Mutating a nanobody against a DUF493 domain-containing protein

The target, a DUF493 domain-containing protein from Bacteroidia: MEQEKYNKLRYQLMESFSWPSLYMFKFIIPNSDEKVNAIKALFPSETQFSYKTSKDLKFIGITVKKTMESADAVIDIYIKAQSIEGVMML

The starting nanobody: QVQLVESGGGSVQAGGSLRLSCAASGYTPRTLAAAWFRQAPGKGDERVAVIQGFFGLTNYADSVKGRFTISQDNAKNTVYLQMNSLKPEDTALYYCASFFSGPSDDFKENWGQGTQVTVSS

The two are predicted to dock like this:
């Protein structure tokens, strides 16, 4: 059950942060423009992204630092990102 | 810095089960995500299963859904792949990868050398 998995994460986020808080998202995805754009679409158009390609060029890391309003707002991003094939969330 | 060592491979008859282990040794910063890949002769690498260490969220290749289960034991710094209902087409070199967050926006990947799984009819 996806919601039950996220219940544990919600608890951990609420213990680890005072919300609103600056939160750092890191994604590792297959090196594909389509998947990069899918990650970018999860965030407002003005969002700043940092990119890093793996040594073997097969993966791209995407980092986003953003002030998040709540643990639930963070979890919403993770739920949406989970639907992107091949994504790993760090 | 981190060395990943796979174990648990071997030969098994179709319908059988194996449990692979991927143990981290050396200095082990917190693993943020881990994955199992396989490479069969004459084929490219296939990502079989992924687990995000912080969340415990999992994803599987369609070819193994319902048969394989990835899990982790954080106390042992070990990731497992439980493989049930094995088929000859599961024959491959299975290897694990771990992904760590670097001190900035960087990320680091580390790979094991692999363990052979052979499934006979």
């Amino acid at each position: 059950m996806e919601q039950e998995k996220y219940n544990k994460l919600r608890y951990q986020l609420m213990e680890s942060f005072s919300w609103p808080s600056l939160y750092m998202f890191k994604f590792i995805i297959p090196n594909s423009d389509e998947k990069v754009n899918a990650i970018k679409a999860l965030f407002p158009s003005e969002t700043q992204f940092s990119y890093k390609t793996s040594k073997d060029l097969k993966f791209i890391g995407i980092t986003v630092k953003k002030t998040m309003e709540s643990a639930d707002a963070v979890i919403d991003i993770y739920i949406k990102a989970q639907s992107i094939e091949g994504v790993m969330m760090l | 810095q981190v060395q990943l060592v796979e174990s648990g491979g071997g030969s098994v008859q179709a319908g059988g089960s194996l449990r692979l282990s991927c143990a981290a040794s050396g200095y082990t910063p917190r693993t943020l995500a881990a994955a199992w890949f396989r490479q069969a002769p004459g084929k490219g690498d296939e990502r079989v299963a992924v687990i995000q260490g912080f969340f415990g969220l999992t994803n599987y290749a369609d070819s193994v859904k319902g048969r394989f289960t990835i899990s982790q034991d954080n106390a042992k710094n070990t990731v497992y792949l439980q493989m049930n209902s094995l088929k000859p087409e599961d024959t491959a070199l299975y290897y694990c990868a771990s992904f760590f967050s670097g001190p900035s926006d960087d990320f680091k990947e580390n790979w094991g050398q692999g363990t052979q799984v052979t499934v006979s009819s």

On the target, the site combined a helix bearing Lys5, Tyr6, Leu9 and Gln12, strands bearing Lys26, Ile28, Lys52 and Phe59, a loop around Asp56, and a hydrophobic tail of Met88, Met89 and Leu90. The nanobody set CDR2 against the helix and tail, and CDR3 mainly against the strands. Numbering is sequential along each chain, without an antibody scheme. All structures and binding outcomes here are computed predictions, with no measurements behind them.

The first mutant was T58E/E109H. Thr58 in CDR2 had grazed the target's Lys5 and Gln82, while Glu109 in CDR3 lay against its Ser54, near the like-charged Asp56. With both mutations in place, predicted binding was about the same, and neither was kept. His109 hydrogen-bonded to the target's Asp56 and packed on its Phe59, whereas Glu58 found no steady partner.

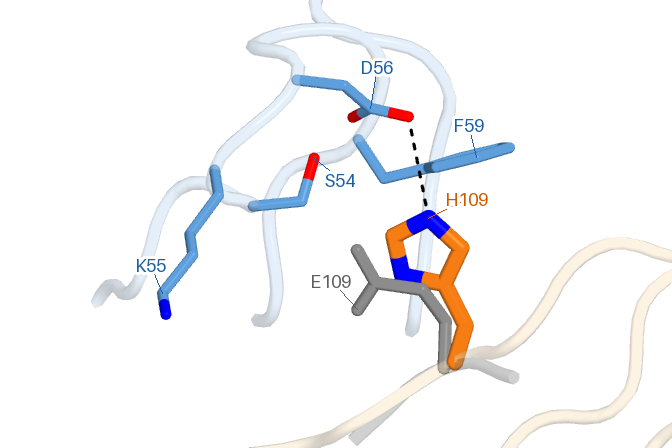
E109H near the target's Ser54, Asp56 and Phe59, with the old side chain gray, the new one orange and target residues blue. Throughout, dashed lines are the polar contacts of just the one model drawn; the text goes by what most predictions agree on, which may be fewer bonds.

In F54R/G102L, the mutations replaced CDR2's Phe54, which rested on the target's Gln12, and CDR3's Gly102, which had no steady contact. Predicted binding strengthened, and this mutant became the current lead. Arg54 hydrogen-bonded to the target's Tyr78 and Leu90 backbone, while Leu102 only brushed its Lys26. A long hydrogen-bond donor may suit this spot, though the two mutations were not tested separately.

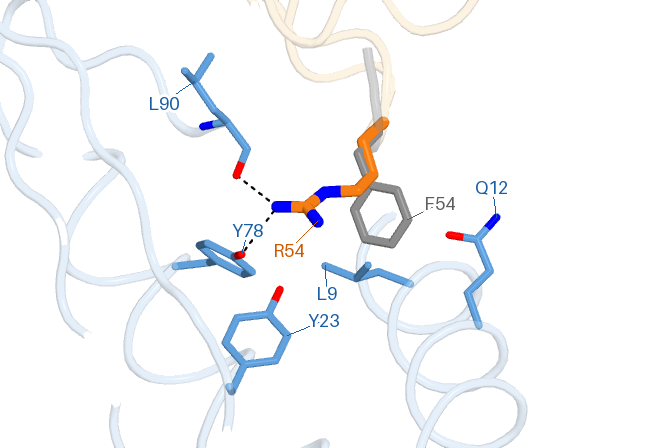
F54R among the target's Gln12, Tyr78 and Leu90.

Q52K/R54M altered that arginine along with CDR2's Gln52, which packed on the target's Met89 and hydrogen-bonded to its backbone. It yielded a looser predicted binder and was dropped. No reliable pose emerged. Methionine cannot make arginine's side-chain hydrogen bonds, and lysine brings charge toward a hydrophobic tail, so either could have been responsible.

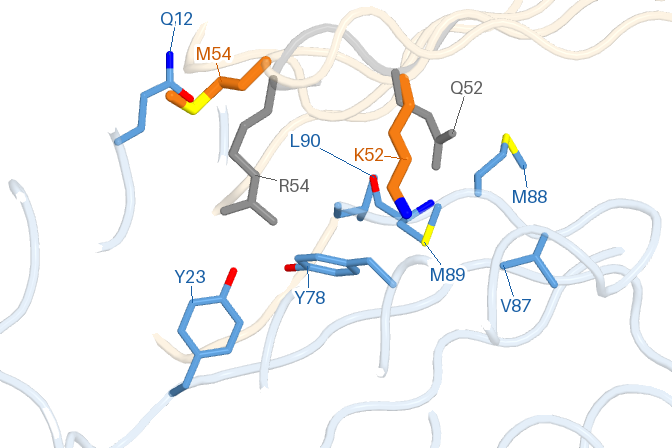
Q52K/R54M laid onto the earlier pose, near the target's Tyr78, Met89 and Leu90.

L57I reshaped a CDR2 leucine lying against the target's Lys5 and Tyr6. With it in place, modelled binding matched that of the current lead, which stood. Ile57 packed on Lys5 alone, suggesting that this helix surface accepted either aliphatic shape.

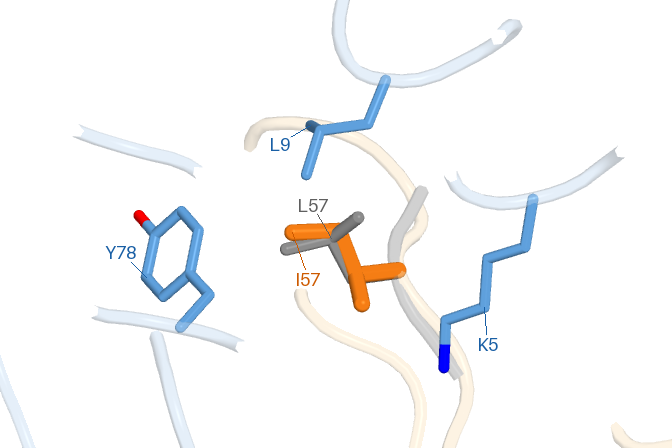
L57I beside the target's Lys5 and Leu9, with the old binder laid onto the new pose.

F55Y added a hydroxyl to a CDR2 ring that touched the target's Leu9 and Tyr78. For this mutant, predicted binding grew stronger, making it the current lead. Tyr55 lay along the target's Leu9, Gln12 and Leu13, and the binder's Glu109 gained a hydrogen bond to the target's Ser54, although Arg54 lost its bond to the tail. The ring probably sat better along the helix.

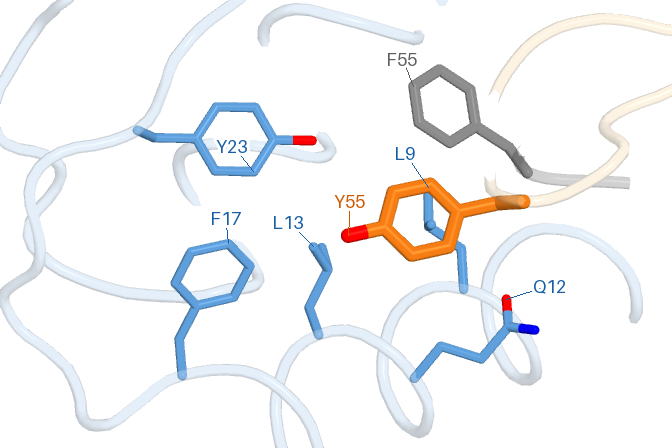
F55Y by the target's Leu9, Gln12 and Leu13, with the old binder laid onto the new pose.

A33V enlarged a CDR1 alanine that packed on the target's Met88. The predicted affinity was equivalent to that of the current lead, and the mutation was set aside. Val33 reached the target's Leu90 as well, but Tyr55 slipped off the target's Gln12 and Leu13, so gains and losses may have cancelled.

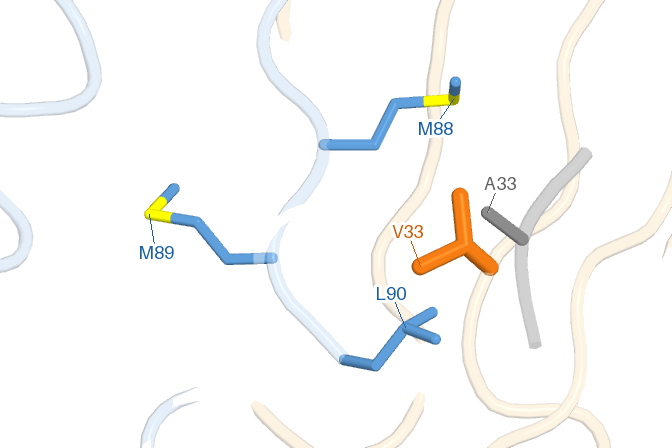
A33V against the target's Met88, Met89 and Leu90.

Q52N shortened the CDR2 glutamine, which now packed on the target's Met88 and Met89 and still bonded to the Met89 backbone. With asparagine there, predicted binding was weaker, so glutamine stayed. Asn52 kept the hydrogen bond but lost the packing, and the pose shifted. The extra methylene apparently mattered while this residue leaned on the tail.

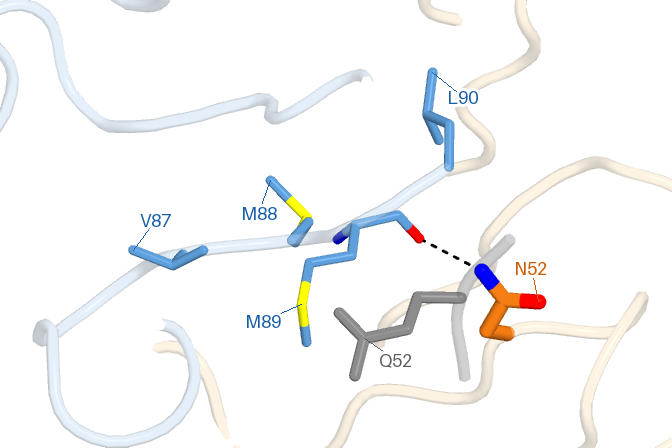
Q52N next to the target's Met88 and Met89.

Y55F/L57F/F107L changed Tyr55 on the target helix, Leu57 at the fringe of that helix, and CDR3's Phe107, which sat among the target's Ile28, Lys52, Ser54, Phe59, Ile60 and Gly61. Predicted binding fell sharply, and the mutant was discarded. It had no dependable pose. Undoing F55Y and removing a well-surrounded ring were both plausible causes, but no mutation could be singled out.

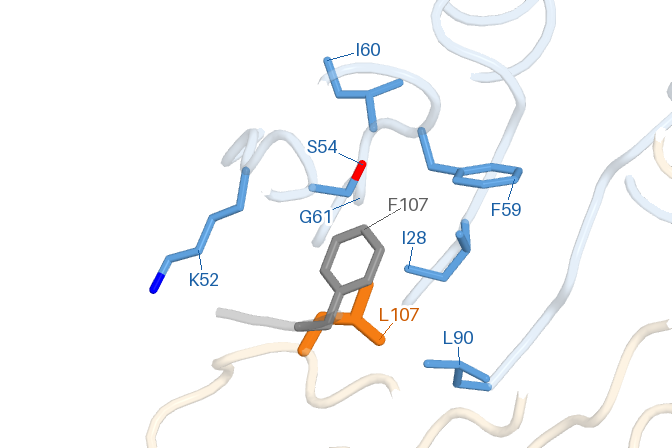
F107L among the target's Ile28, Lys52, Phe59 and Gly61.

A33V/L57I/F107W changed the same Phe107, together with Ala33 on the target's Met88 and the lightly engaged Leu57. It yielded a tighter predicted binder and became the current lead. In a shifted pose, Val33 touched the target's Met88 and Leu90, and Ile57 its Tyr6. Trp107 covered the target's Ile28, Lys52, Ser54 and Gly61 and hydrogen-bonded to the Lys52 backbone, while framework Asp45 formed a salt bridge with the target's Lys58. Since A33V and L57I had each been neutral alone, tryptophan was the likeliest contributor.

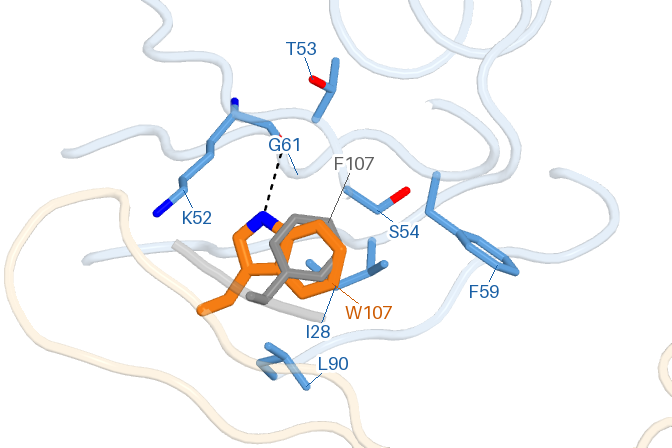
F107W over the target's Ile28, Lys52, Ser54 and Gly61.

W107F restored phenylalanine at that site on the strands and changed nothing else. With it in place, computed binding was weaker, and tryptophan was retained. Phe107 packed on the same target residues but lacked the backbone hydrogen bond. This isolated a benefit of tryptophan, probably from its indole NH or its broader ring.

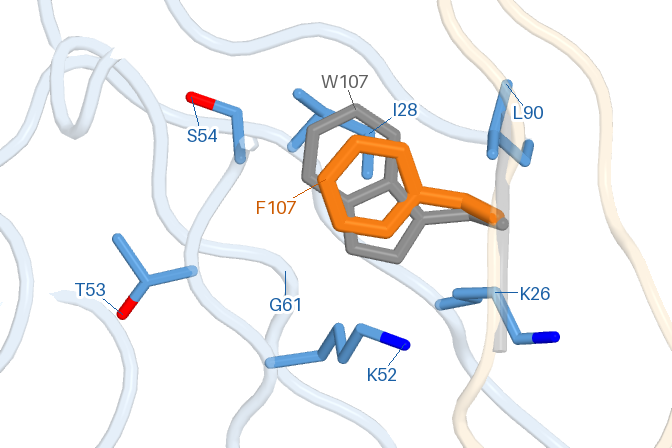
W107F beside the target's Ile28, Lys52 and Gly61.

A34I/F100K replaced CDR1's Ala34, which had no steady target contact, and CDR3's Phe100, which skimmed the target's Leu90. For this mutant, predicted binding strengthened, and it became the current lead. Neither new side chain added a contact. Framework Phe37 and Arg47 settled onto the target's Met88, while Val33 left it and Leu32 left Leu90. Any benefit was presumably indirect and could not be assigned to either mutation.

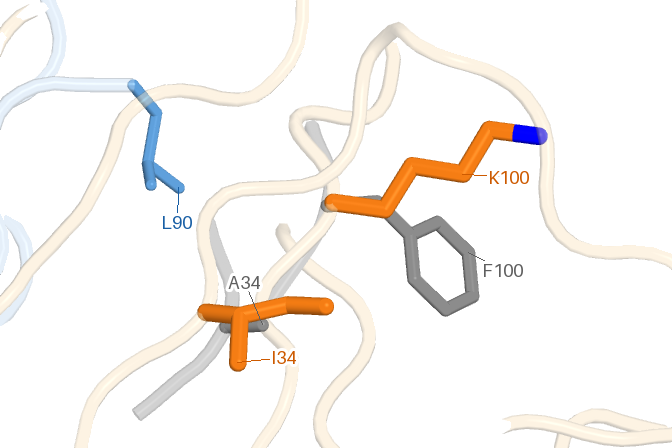
A34I/F100K with the target's Leu90.

Q52N was then applied to this lead, in which Gln52 only grazed the target's Met89 and Leu90. It yielded an equivalent predicted binder and was not adopted. Asn52 just brushed Met89. The earlier penalty had probably disappeared because glutamine no longer had packing to lose.

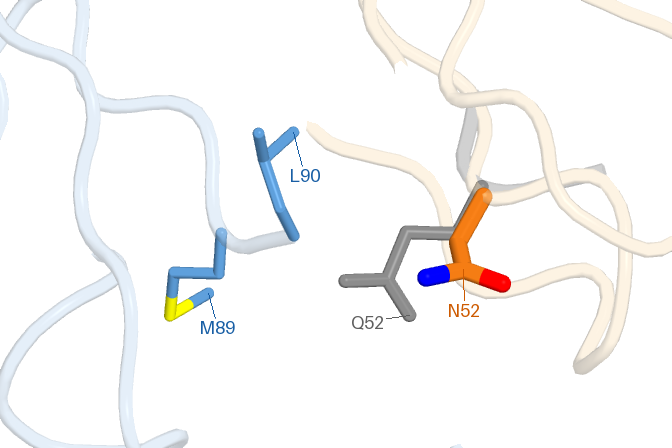
Q52N near the target's Met89 and Leu90.

E109N removed the CDR3 charge that lay near the target's Asp56. With it in place, predicted binding was far weaker, so Glu109 stayed. Asn109 had no steady contact, and the binder's Ser101 and Asp105 lost their holds on the target's Lys26 and Ser50. Relieving a repulsion should have helped, and the local contacts did not explain the result. The glutamate may have supported the loop's shape, although histidine had been tolerated earlier alongside T58E.

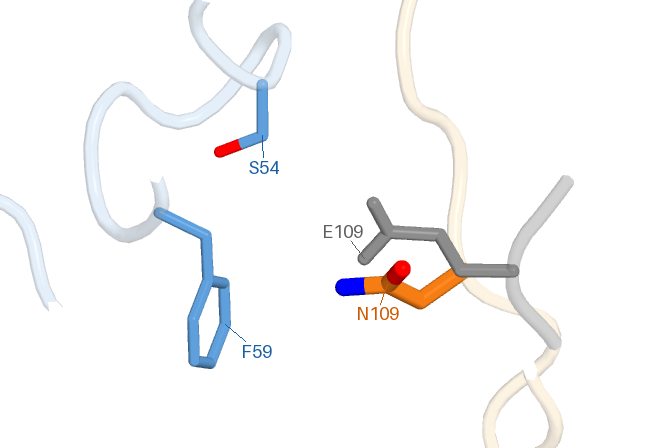
E109N near the target's Ser54 and Phe59.

P29V/Q52N/E109N combined those two mutations with one at CDR1's Pro29, which made no steady target contact. Predicted binding again shrank greatly, and the current lead stood. Val29 and Asn109 found no partners, and Asn52 remained marginal. The same CDR3 contacts were lost, as was the backbone bond from Asp106 to the target's Lys26. E109N alone had done comparable damage, leaving the effect of P29V unknown.

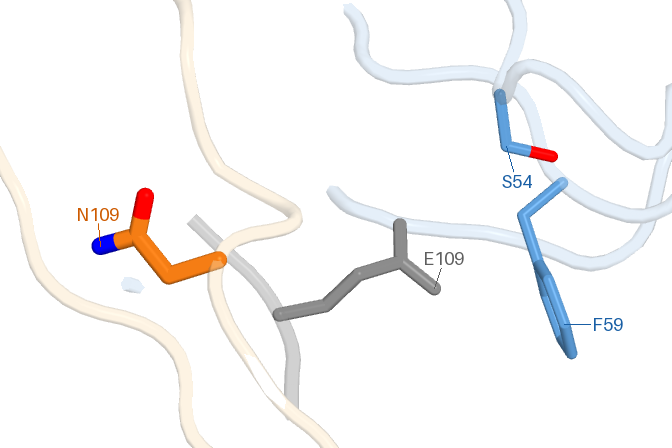
E109N in the triple mutant, with the target's Ser54 and Phe59.

F99L replaced a CDR3 ring packed on the target's Met88 and Leu90. It yielded a far looser predicted binder and was rejected. No trustworthy pose was found. Leucine is also hydrophobic, so the size or flat face of the ring was probably what the tail required.

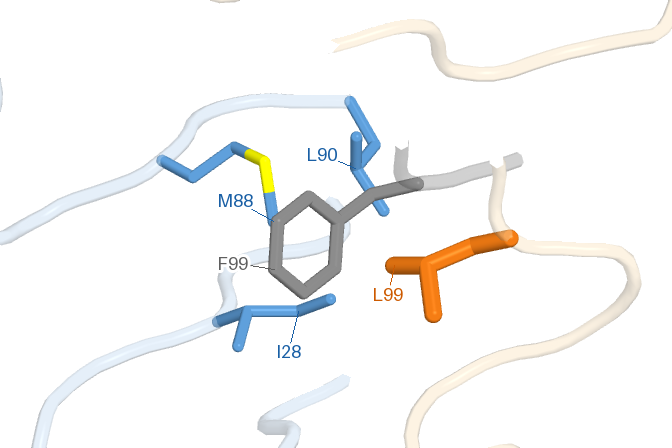
F99L among the target's Ile28, Met88 and Leu90.

Q52N/K108E paired the change at the lightly engaged Gln52 with a charge reversal at CDR3's Lys108, which had no steady target contact. With both in place, predicted binding was about the same, and neither was kept. Asn52 skimmed the target's Met89 and Glu108 found no partner, consistent with both being peripheral in this pose.

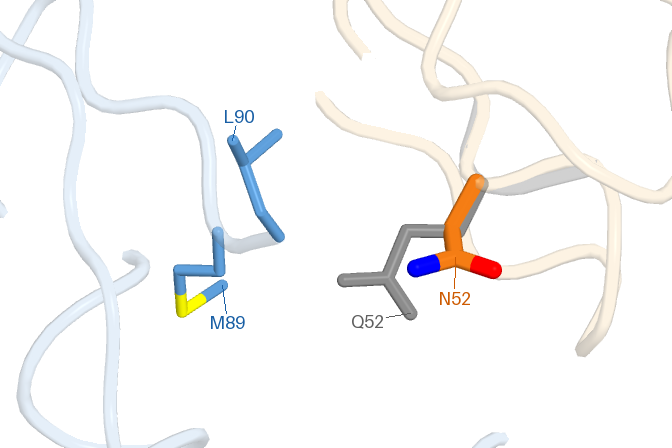
Q52N in the double mutant, beside the target's Met89 and Leu90.

The best design overall carried A33V/A34I/F54R/F55Y/L57I/F100K/G102L/F107W. It had a confidently modelled interface and was predicted to bind far better than the starting nanobody.

Its sequence: QVQLVESGGGSVQAGGSLRLSCAASGYTPRTLVIAWFRQAPGKGDERVAVIQGRYGITNYADSVKGRFTISQDNAKNTVYLQMNSLKPEDTALYYCASFKSLPSDDWKENWGQGTQVTVSS

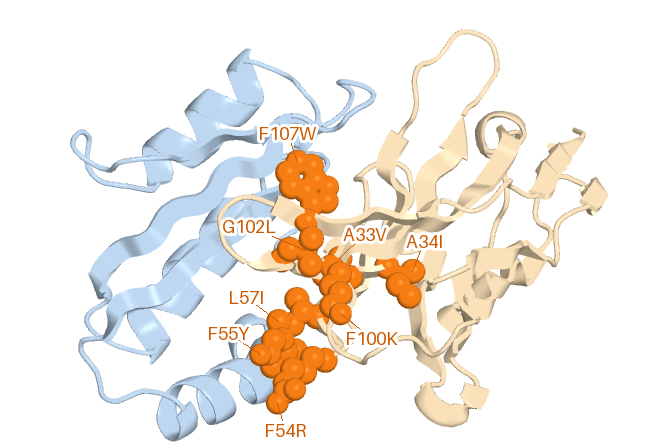
The final complex, with the target pale blue, the binder pale orange and side chains that differ from the start as orange spheres.

The predictions favored a binder with aromatic side chains on each part of the site: Phe99 on the target's Met88 and Leu90, Trp107 over its Ile28, Lys52 and Gly61, and Tyr55 along its Lys8, Leu9 and Gln12. Single mutations supported all three, although Trp107's backbone hydrogen bond was absent from the final model. Aliphatic Val33 and Ile57 and framework Phe37 and Trp111 extended the packing. Polar contacts completed the interface, with Arg54 bonding to the target's Gln12, the CDR3 backbone to its Lys26, Asp105 to its Ser50, and Asp106 and Asp45 pairing with its Lys52 and Lys58, respectively.

The predictions disfavored smaller side chains at binder positions 99 and 107, the Q52K/R54M pair, and shortening Gln52 while it packed on the tail. They also favored keeping the binder's Glu109 over asparagine, despite the like charge on the target's nearby Asp56.